Student: The target is an ArsR family transcriptional regulator from Thermotomaculum hydrothermale.

Its sequence is: MYNQFIKNKVKVMSELNWIRAKEFAKIAKVFSTPLRVYIVGLLEKREYSVGELAETLGIKMPTLSKHLSILRDEGIVKVRKDAQTSYYSCECTCLSTFHSCAISIAKKSLEERKKISEI

The starting nanobody, numbered sequentially along its chain, is: QVQLQESGGGLVQAGGSLRLSCAASGSDYKPPTMGWYRQAPGKQRELVAAIDRLGSAIYANSVKGRFTISRDNAANTVYLQMNSLKPEDTAVYYCNVKIFNDDGYLEQYWGQGTQVTVSS

Folding the sequences together gives this model.
Amino acid sequence: MYNQFIKNKVKVMSELNWIRAKEFAKIAKVFSTPLRVYIVGLLEKREYSVGELAETLGIKMPTLSKHLSILRDEGIVKVRKDAQTSYYSCECTCLSTFHSCAISIAKKSLEERKKISEI
Amino acid sequence: QVQLQESGGGLVQAGGSLRLSCAASGSDYKPPTMGWYRQAPGKQRELVAAIDRLGSAIYANSVKGRFTISRDNAANTVYLQMNSLKPEDTAVYYCNVKIFNDDGYLEQYWGQGTQVTVSS
């Protein structure tokens, strides 16, 4: 087995890392929108109807539906229908850990800015 | 367009209390985040307190234990109870609301400000 075999292994590992980076980037892009982060934060705690989400978030139903569709298409949330009402819940528990970490980072950053302004 | 009506500012002696209120109107949107900022002469505007629709609140360290933020979701109104006031609390206090736009980003709206002056 020659240098060609080793080069092929390195190429395969490079392609796998690129695929993983692309998938991570897709998820990160979904969470670059504050509304979608807020939605997932609510759904971590319990299931919500579409109406409850719209009222809690203070947004119109078409806007909410757009963002829920993006979350559902990426497999982050799921929907069930009960009669004429759609209910949403969080699909993946690992995203709740990411969301909590991101909130903790944001709180630290806000506190650091307050310390600077208080000086 | 969102309009903010602030009230409750004024002159008070050190150790005194004031209650600020701010009502948001002129939009079908209901603010997920409402709060208060202040700006003293020659200083940058700083966060005082903010509260979400679920009642979760944050405070600047300089006001914790003395100030309490609350809101009435039905009236889209935020309140700031300011107790044990100090001369250092002298500033223009601004109501702030944050509303999600259609793209899911927060837009901010500011009141005109209300003067709070704490004499020694």

All structures and outcomes here come from prediction rather than measurement.

What is the net effect on binding when the starting nanobody takes D103T and G104F?

Tutor: A predicted net loss. In the binder's CDR3, D103 forms a salt bridge with target K66, and G104 makes a backbone-to-backbone hydrogen bond with target L35. The mutant has no reliable pose, and the two mutations cannot be judged separately. The starting design remains the current lead.

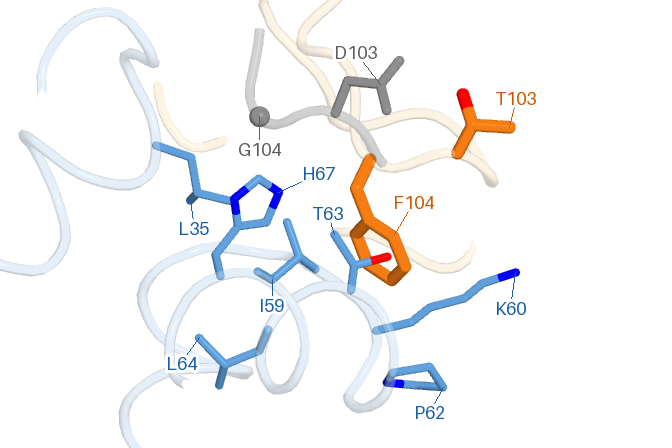
G104F and D103T are laid onto the earlier pose, with old side chains gray, new ones orange and target residues, including L35, T63 and H67, blue. These views use one predicted model apiece and draw its polar contacts as dashes; the text follows the consensus of the predictions, so the two can differ.

Student: What's the binding outcome of L54Y with G104N?

Tutor: A predicted reduction, so both are dropped. Binder L54, in CDR2, rests against target T56, while G104 bonds to the target's backbone. Both replacements add bulk, but the mutant cannot be placed with confidence, so no particular clash can be blamed.

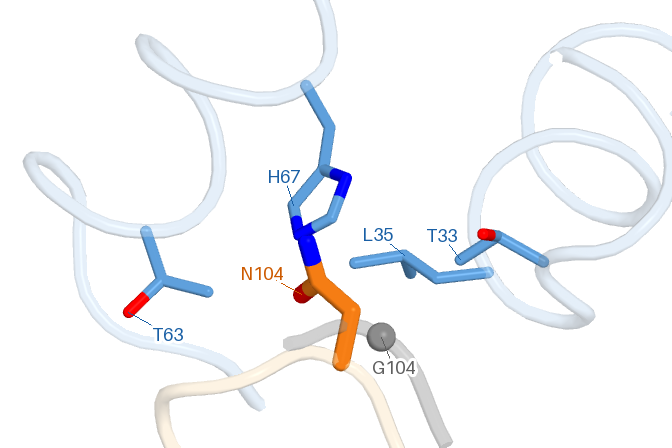
G104N is laid onto the earlier pose beside target T33, L35, T63 and H67.

Student: Identify the impact of K30F and R53I on binding strength.

Tutor: Predicted binding strength decreases, and the current lead stands. Binder K30 and R53 both form salt bridges with target E55, and R53 also hydrogen-bonds to its backbone and touches target T56. The mutant's pose is uncertain, but hydrophobic replacements cannot pair with a negative charge, which may explain the loss.

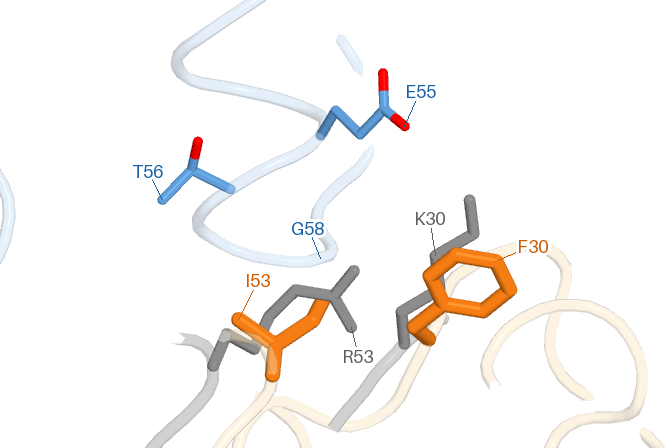
R53I and K30F are shown with target E55, T56 and G58.

Student: What verdict would you give P32V?

Tutor: Favourable; predicted binding goes up. The CDR1 proline only grazes target L57, whereas valine sits against it. Nearby, binder D28 gains contact and a salt bridge with target K60, and binder Y29 hydrogen-bonds to target T63. Binder K30 loses its bridge to target E55, and binder F100 its contact with target I59. Removing the rigid proline may let the loop settle differently, so the gain need not come from L57. This mutant becomes the current lead.

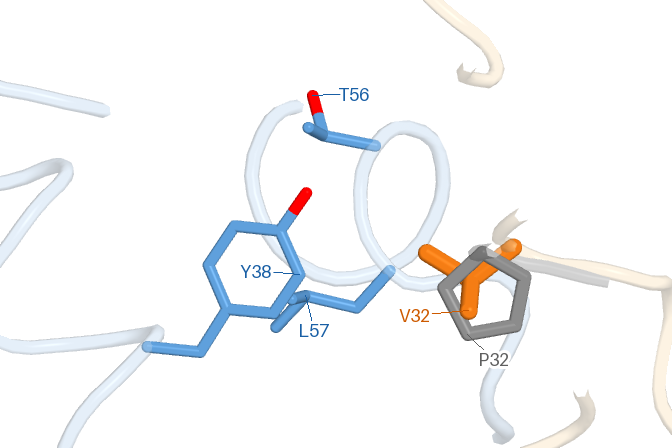
P32V is shown with target Y38, T56 and L57.

Student: What is the net effect of adding L54R to the current lead?

Tutor: No net effect is predicted, so leucine stays. Arginine keeps the contact with target T56 but brings a positive charge close to target R46, while binder R53 gains contact with target G58. These changes may offset each other or simply matter little.

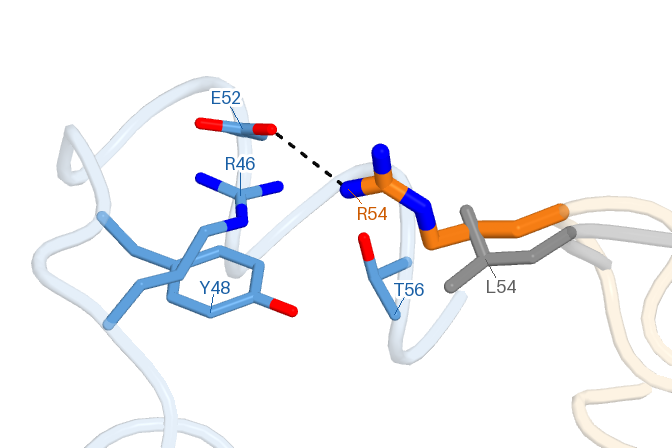
L54R is shown with target R46, Y48, E52 and T56.

Student: What's the binding outcome of D103W?

Tutor: A large predicted reduction, so it is discarded. Tryptophan cannot make aspartate's salt bridge with target K66, and no dependable pose emerges. The lost charge need not be the cause, since a large ring may simply fit poorly in this part of CDR3.

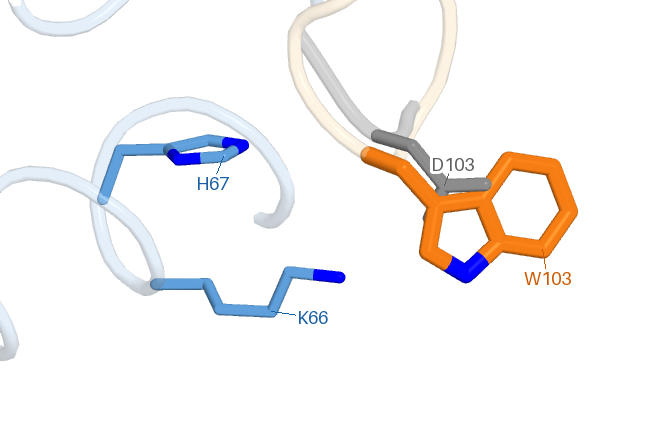
D103W is shown with target K66 and H67.

Student: Identify the impact of F100I on binding strength.

Tutor: Predicted binding strength decreases sharply, and phenylalanine stays. Binder F100 lies against target L35 and Y38, a hydrophobic patch on a helix, while the mutant has no convincing placement. Isoleucine is also hydrophobic, so the patch probably needs the reach or flat face of the ring.

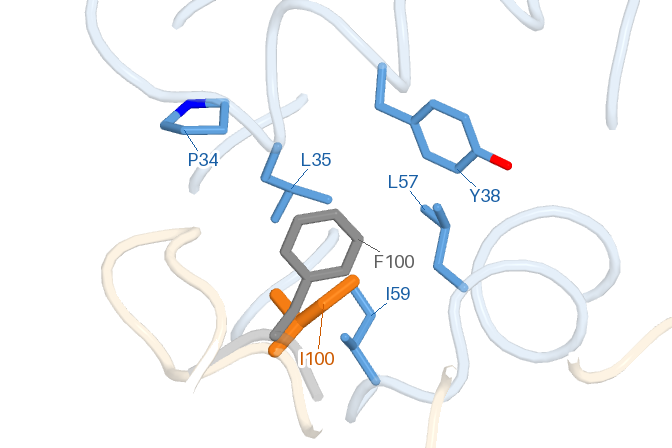
F100I is shown with target P34, L35, Y38, L57 and I59.

Student: What verdict would you give L54T with G104L?

Tutor: Unfavourable; predicted binding goes far down, and neither is kept. In the current lead, L54 touches target T56 and G104 bonds to the backbone of target L35. The mutant's contacts cannot be read reliably. Leucine may obstruct that close backbone approach, although this pair does not isolate its effect.

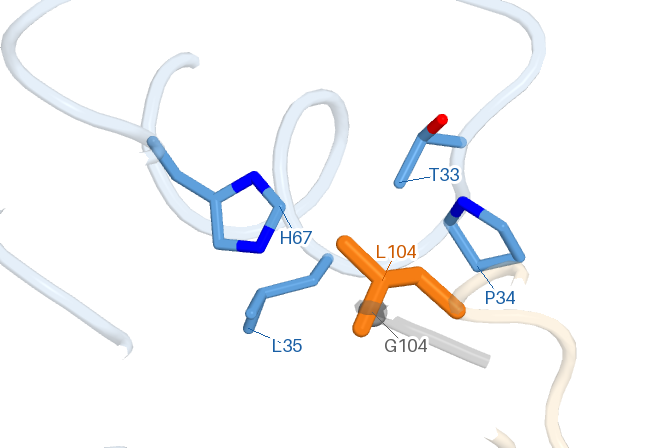
G104L is shown with target T33, P34, L35 and H67.

Student: What is the net effect on binding of Y29H?

Tutor: A predicted net gain. The binder's tyrosine lies against target I59 and K60 and hydrogen-bonds to target T63. Histidine touches all of these and hydrogen-bonds to the K60 backbone instead. Binder K30 and R53 gain contact with target G58, and binder F100 regains target I59, although binder D28 loses its contact and salt bridge with K60. The smaller ring may let CDR1 sit more snugly along this target loop. This mutant is now the current lead.

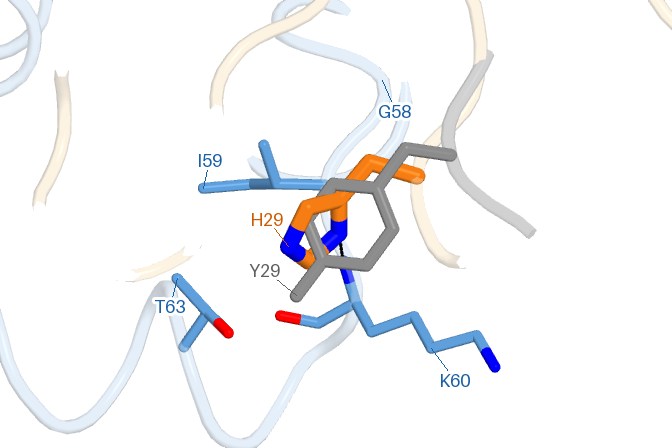
Y29H is shown with target G58, I59, K60 and T63.

Student: What's the binding outcome of K30R?

Tutor: No meaningful shift is predicted, so lysine stays. Both residues rest against target G58 and make a backbone-to-backbone hydrogen bond with it. That bond does not use the side chain, which may be why the swap changes so little.

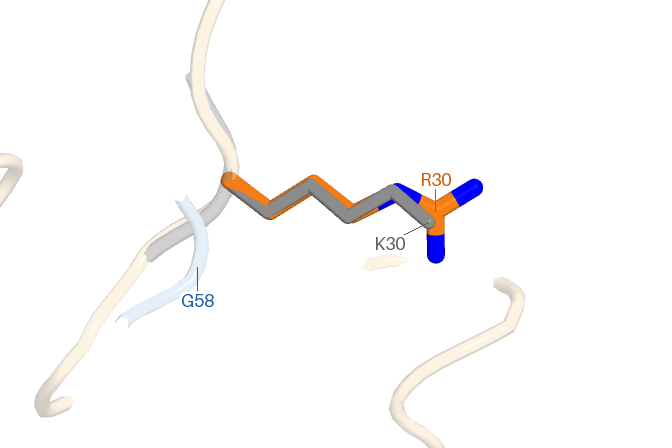
K30R is shown with target G58.

Student: And the impact of K30H on binding strength?

Tutor: Predicted binding strength is essentially unaffected, and the current lead is unchanged. Histidine keeps the same contact and backbone bond with target G58. Since it is shorter and mostly uncharged, a long positive side chain appears unnecessary here.

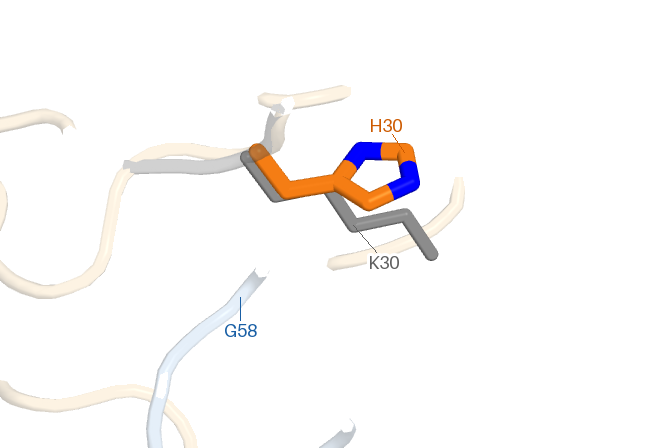
K30H is shown with target G58.

Student: What verdict would you give V32T?

Tutor: Neutral; predicted binding is flat, and valine stays. Threonine is similar in shape but more polar, and only brushes target L57 where valine sits firmly. Binder R53 also loses its close packing against target E55. This tolerance suggests that the earlier gain here owes more to removing proline than to hydrophobic contact.

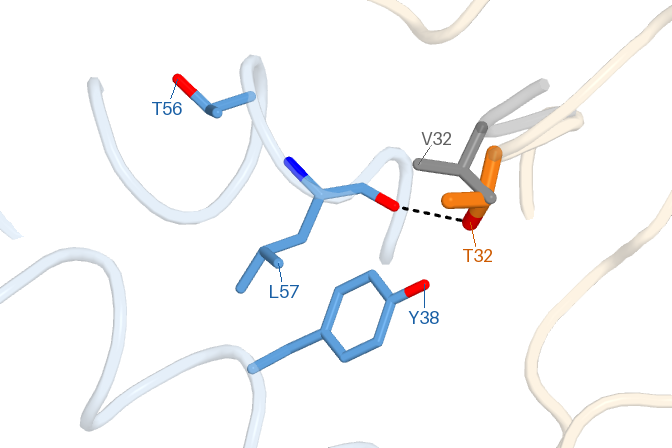
V32T is shown with target Y38, T56 and L57.

Student: What is the net effect of K30Y together with D103G?

Tutor: No net effect on predicted binding, so neither is carried forward. Tyrosine keeps lysine's interactions with target G58 and also reaches target K60, to which binder D28 gains a backbone hydrogen bond. Glycine gives up the salt bridge with target K66 and only skims target T33 and H67. Either that bridge is dispensable or the new contacts compensate for it.

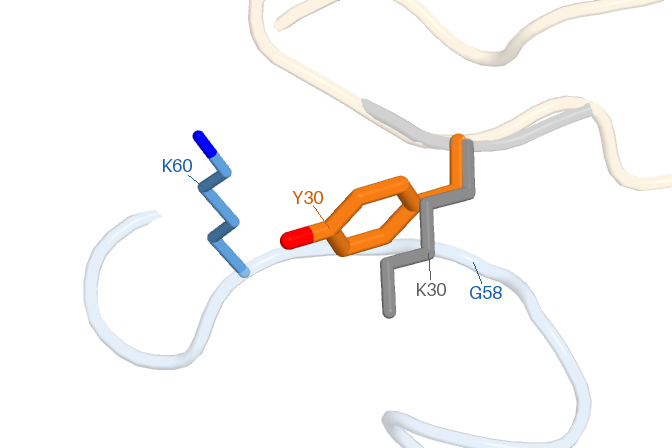
K30Y is shown with target G58 and K60.

Student: What's the binding outcome of L54R with Y105G?

Tutor: A predicted improvement. Arginine again keeps leucine's contact with target T56 while sitting near the like charge of target R46. Binder Y105 hydrogen-bonds to the backbone of target S32 and leans on target P34, whereas glycine hardly reaches target T33 and P34. Meanwhile binder F100 gains contact with P34, and binder D28 recovers its contact and salt bridge with target K60.

Removing the tyrosine may give F100 room to settle. The neutral result for L54R on an earlier lead fits that idea, but Y105G is not tested alone, so the credit stays with the pair. Both enter the current lead.

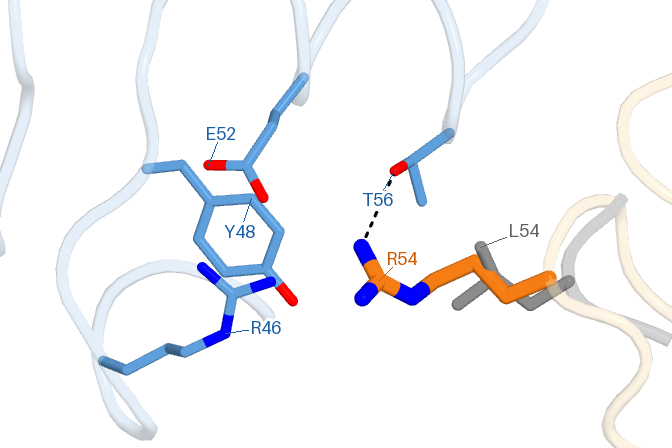
L54R is shown with target R46, Y48, E52 and T56.

Student: Identify the impact of H29L and R53N on binding strength.

Tutor: Predicted binding strength decreases greatly, so both are dropped. Leucine has no lasting contact with the target, giving up histidine's hold on target I59, K60 and T63. Asparagine still touches target T56 and hydrogen-bonds to the backbones of target E55 and T56, but lacks arginine's salt bridge. Binder V32 gains target Y38, yet binder D28 loses packing against K60, binder K30 its backbone bond with target G58, and binder F100 its contact with I59. Either mutation, or both, could drive this wider loosening.

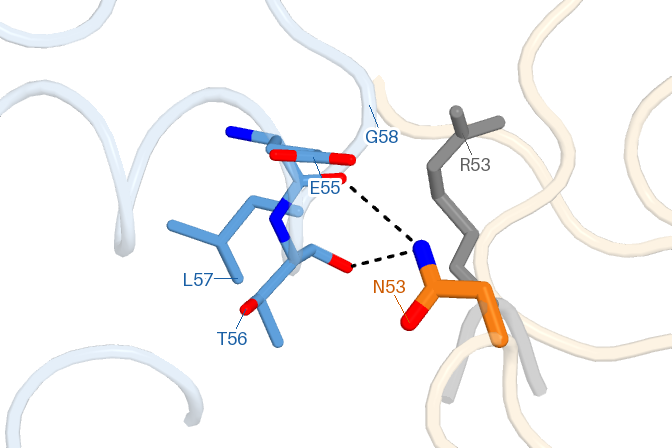
R53N is shown with target E55, T56, L57 and G58.

Student: What verdict would you give R54Y?

Tutor: Unfavourable; predicted binding goes down, and arginine stays. Tyrosine keeps the contact with target T56, adds a hydrogen bond to it and removes the like charge near target R46. The only contact lost is the packing of binder D28 against target K60, so the contacts do not readily explain this result.

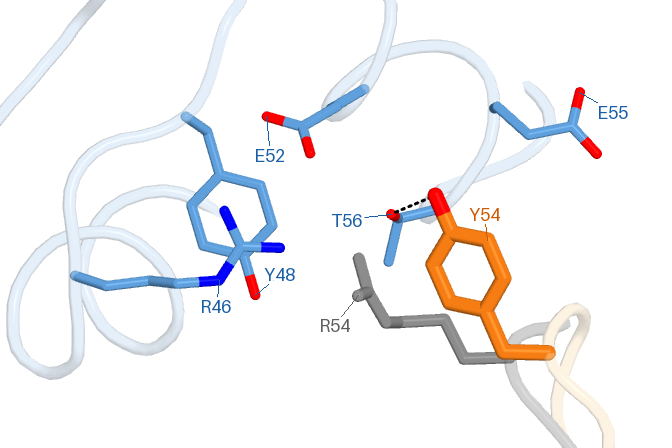
R54Y is shown with target R46, Y48, E52, E55 and T56.

Student: What is the net effect on binding of D28W?

Tutor: No net effect is predicted, so aspartate stays. It both touches target K60 and forms a salt bridge with it, while tryptophan keeps only the contact. The bridge may contribute little, or a ring against the lysine may serve about as well.

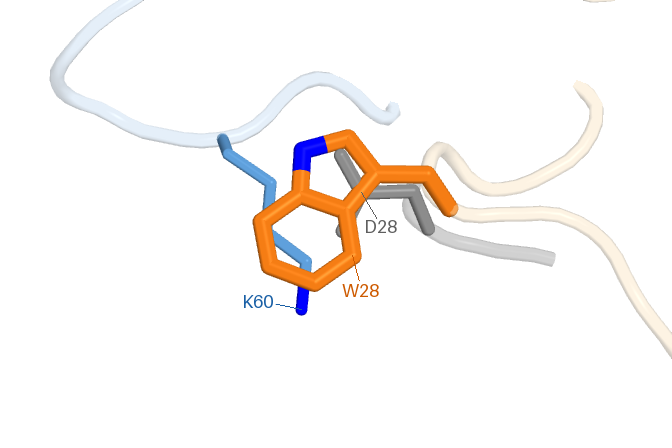
D28W is shown with target K60.

Student: What's the binding outcome of R54S?

Tutor: No meaningful shift in predicted binding, and the current lead stands. Serine makes no persistent target contact, so both the contact with target T56 and the like charge near target R46 disappear. With leucine and serine each comparable to arginine, this position probably adds little grip.

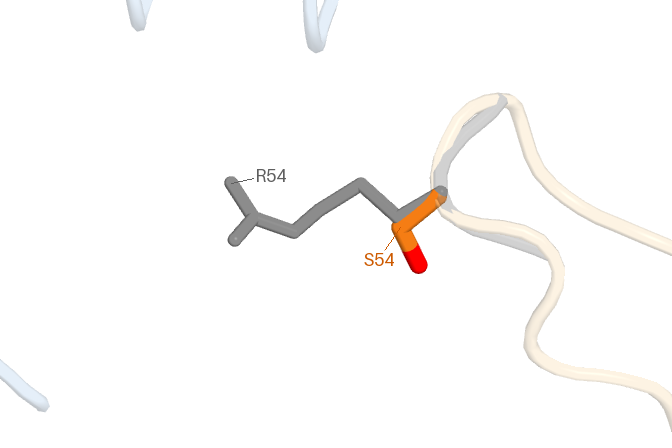
R54S is shown with the old binder laid onto the new pose and no target residue close enough to draw.

Student: Identify the impact of G104I on binding strength.

Tutor: Predicted binding strength decreases steeply, so glycine stays. Its backbone hydrogen-bonds to that of target L35, whereas the mutant finds no trustworthy pose. This mutation isolates position 104 and agrees with the losing pairs that put phenylalanine, asparagine or leucine there. A side chain probably blocks the close approach or disfavours a loop shape that glycine allows.

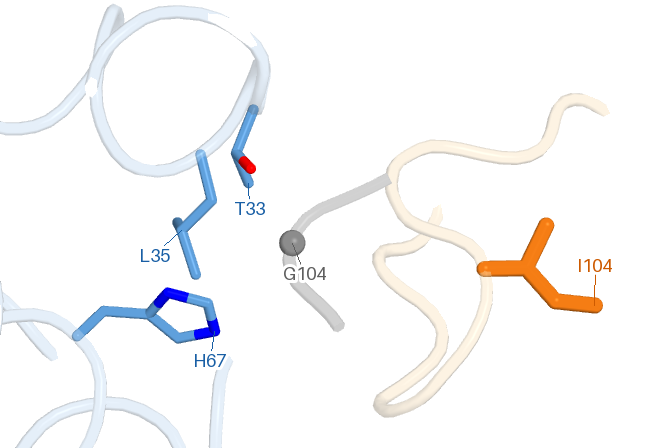
G104I is laid onto the earlier pose beside target T33, L35 and H67.

Student: Which design comes out best overall?

Tutor: The one carrying Y29H, P32V, L54R and Y105G. Its predicted binding is far better than the starting nanobody's, though confidence in the modelled interface is moderate.

Its sequence is: QVQLQESGGGLVQAGGSLRLSCAASGSDHKPVTMGWYRQAPGKQRELVAAIDRRGSAIYANSVKGRFTISRDNAANTVYLQMNSLKPEDTAVYYCNVKIFNDDGGLEQYWGQGTQVTVSS

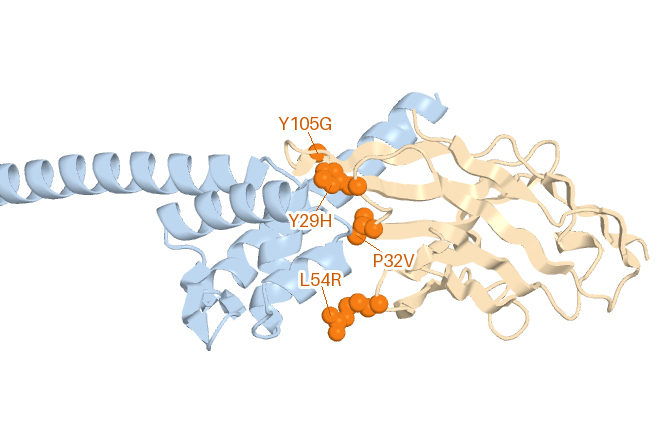
The whole final complex shows the target in pale blue and the binder in pale orange, with side chains that differ from the start as orange spheres.

Student: What does this target want from a binder?

Tutor: In CDR3, the predictions favour the aromatic ring of F100 against the hydrophobic patch of target P34, L35, Y38, L57 and I59, and glycine at 104 for the backbone bond to L35. Binder D102 hydrogen-bonds to target T63, K66 and H67, though no mutation tests its importance. Binder D103 pairs with target K66, but glycine is tolerated there alongside K30Y. Glycine at 105 is favoured together with L54R.

In CDR1, they favour histidine at 29 against target I59, K60 and T63, a backbone bond from position 30 to target G58, and valine or threonine over proline at 32. In CDR2, arginine at 53 appears to suit target E55, although it is only ever replaced alongside another mutation.

Binder positions 28, 30 and 54 allow some variety. The predictions argue against tyrosine at 54, isoleucine at 100, tryptophan at 103, replacing H29 and R53 together and, most consistently, adding a side chain at 104.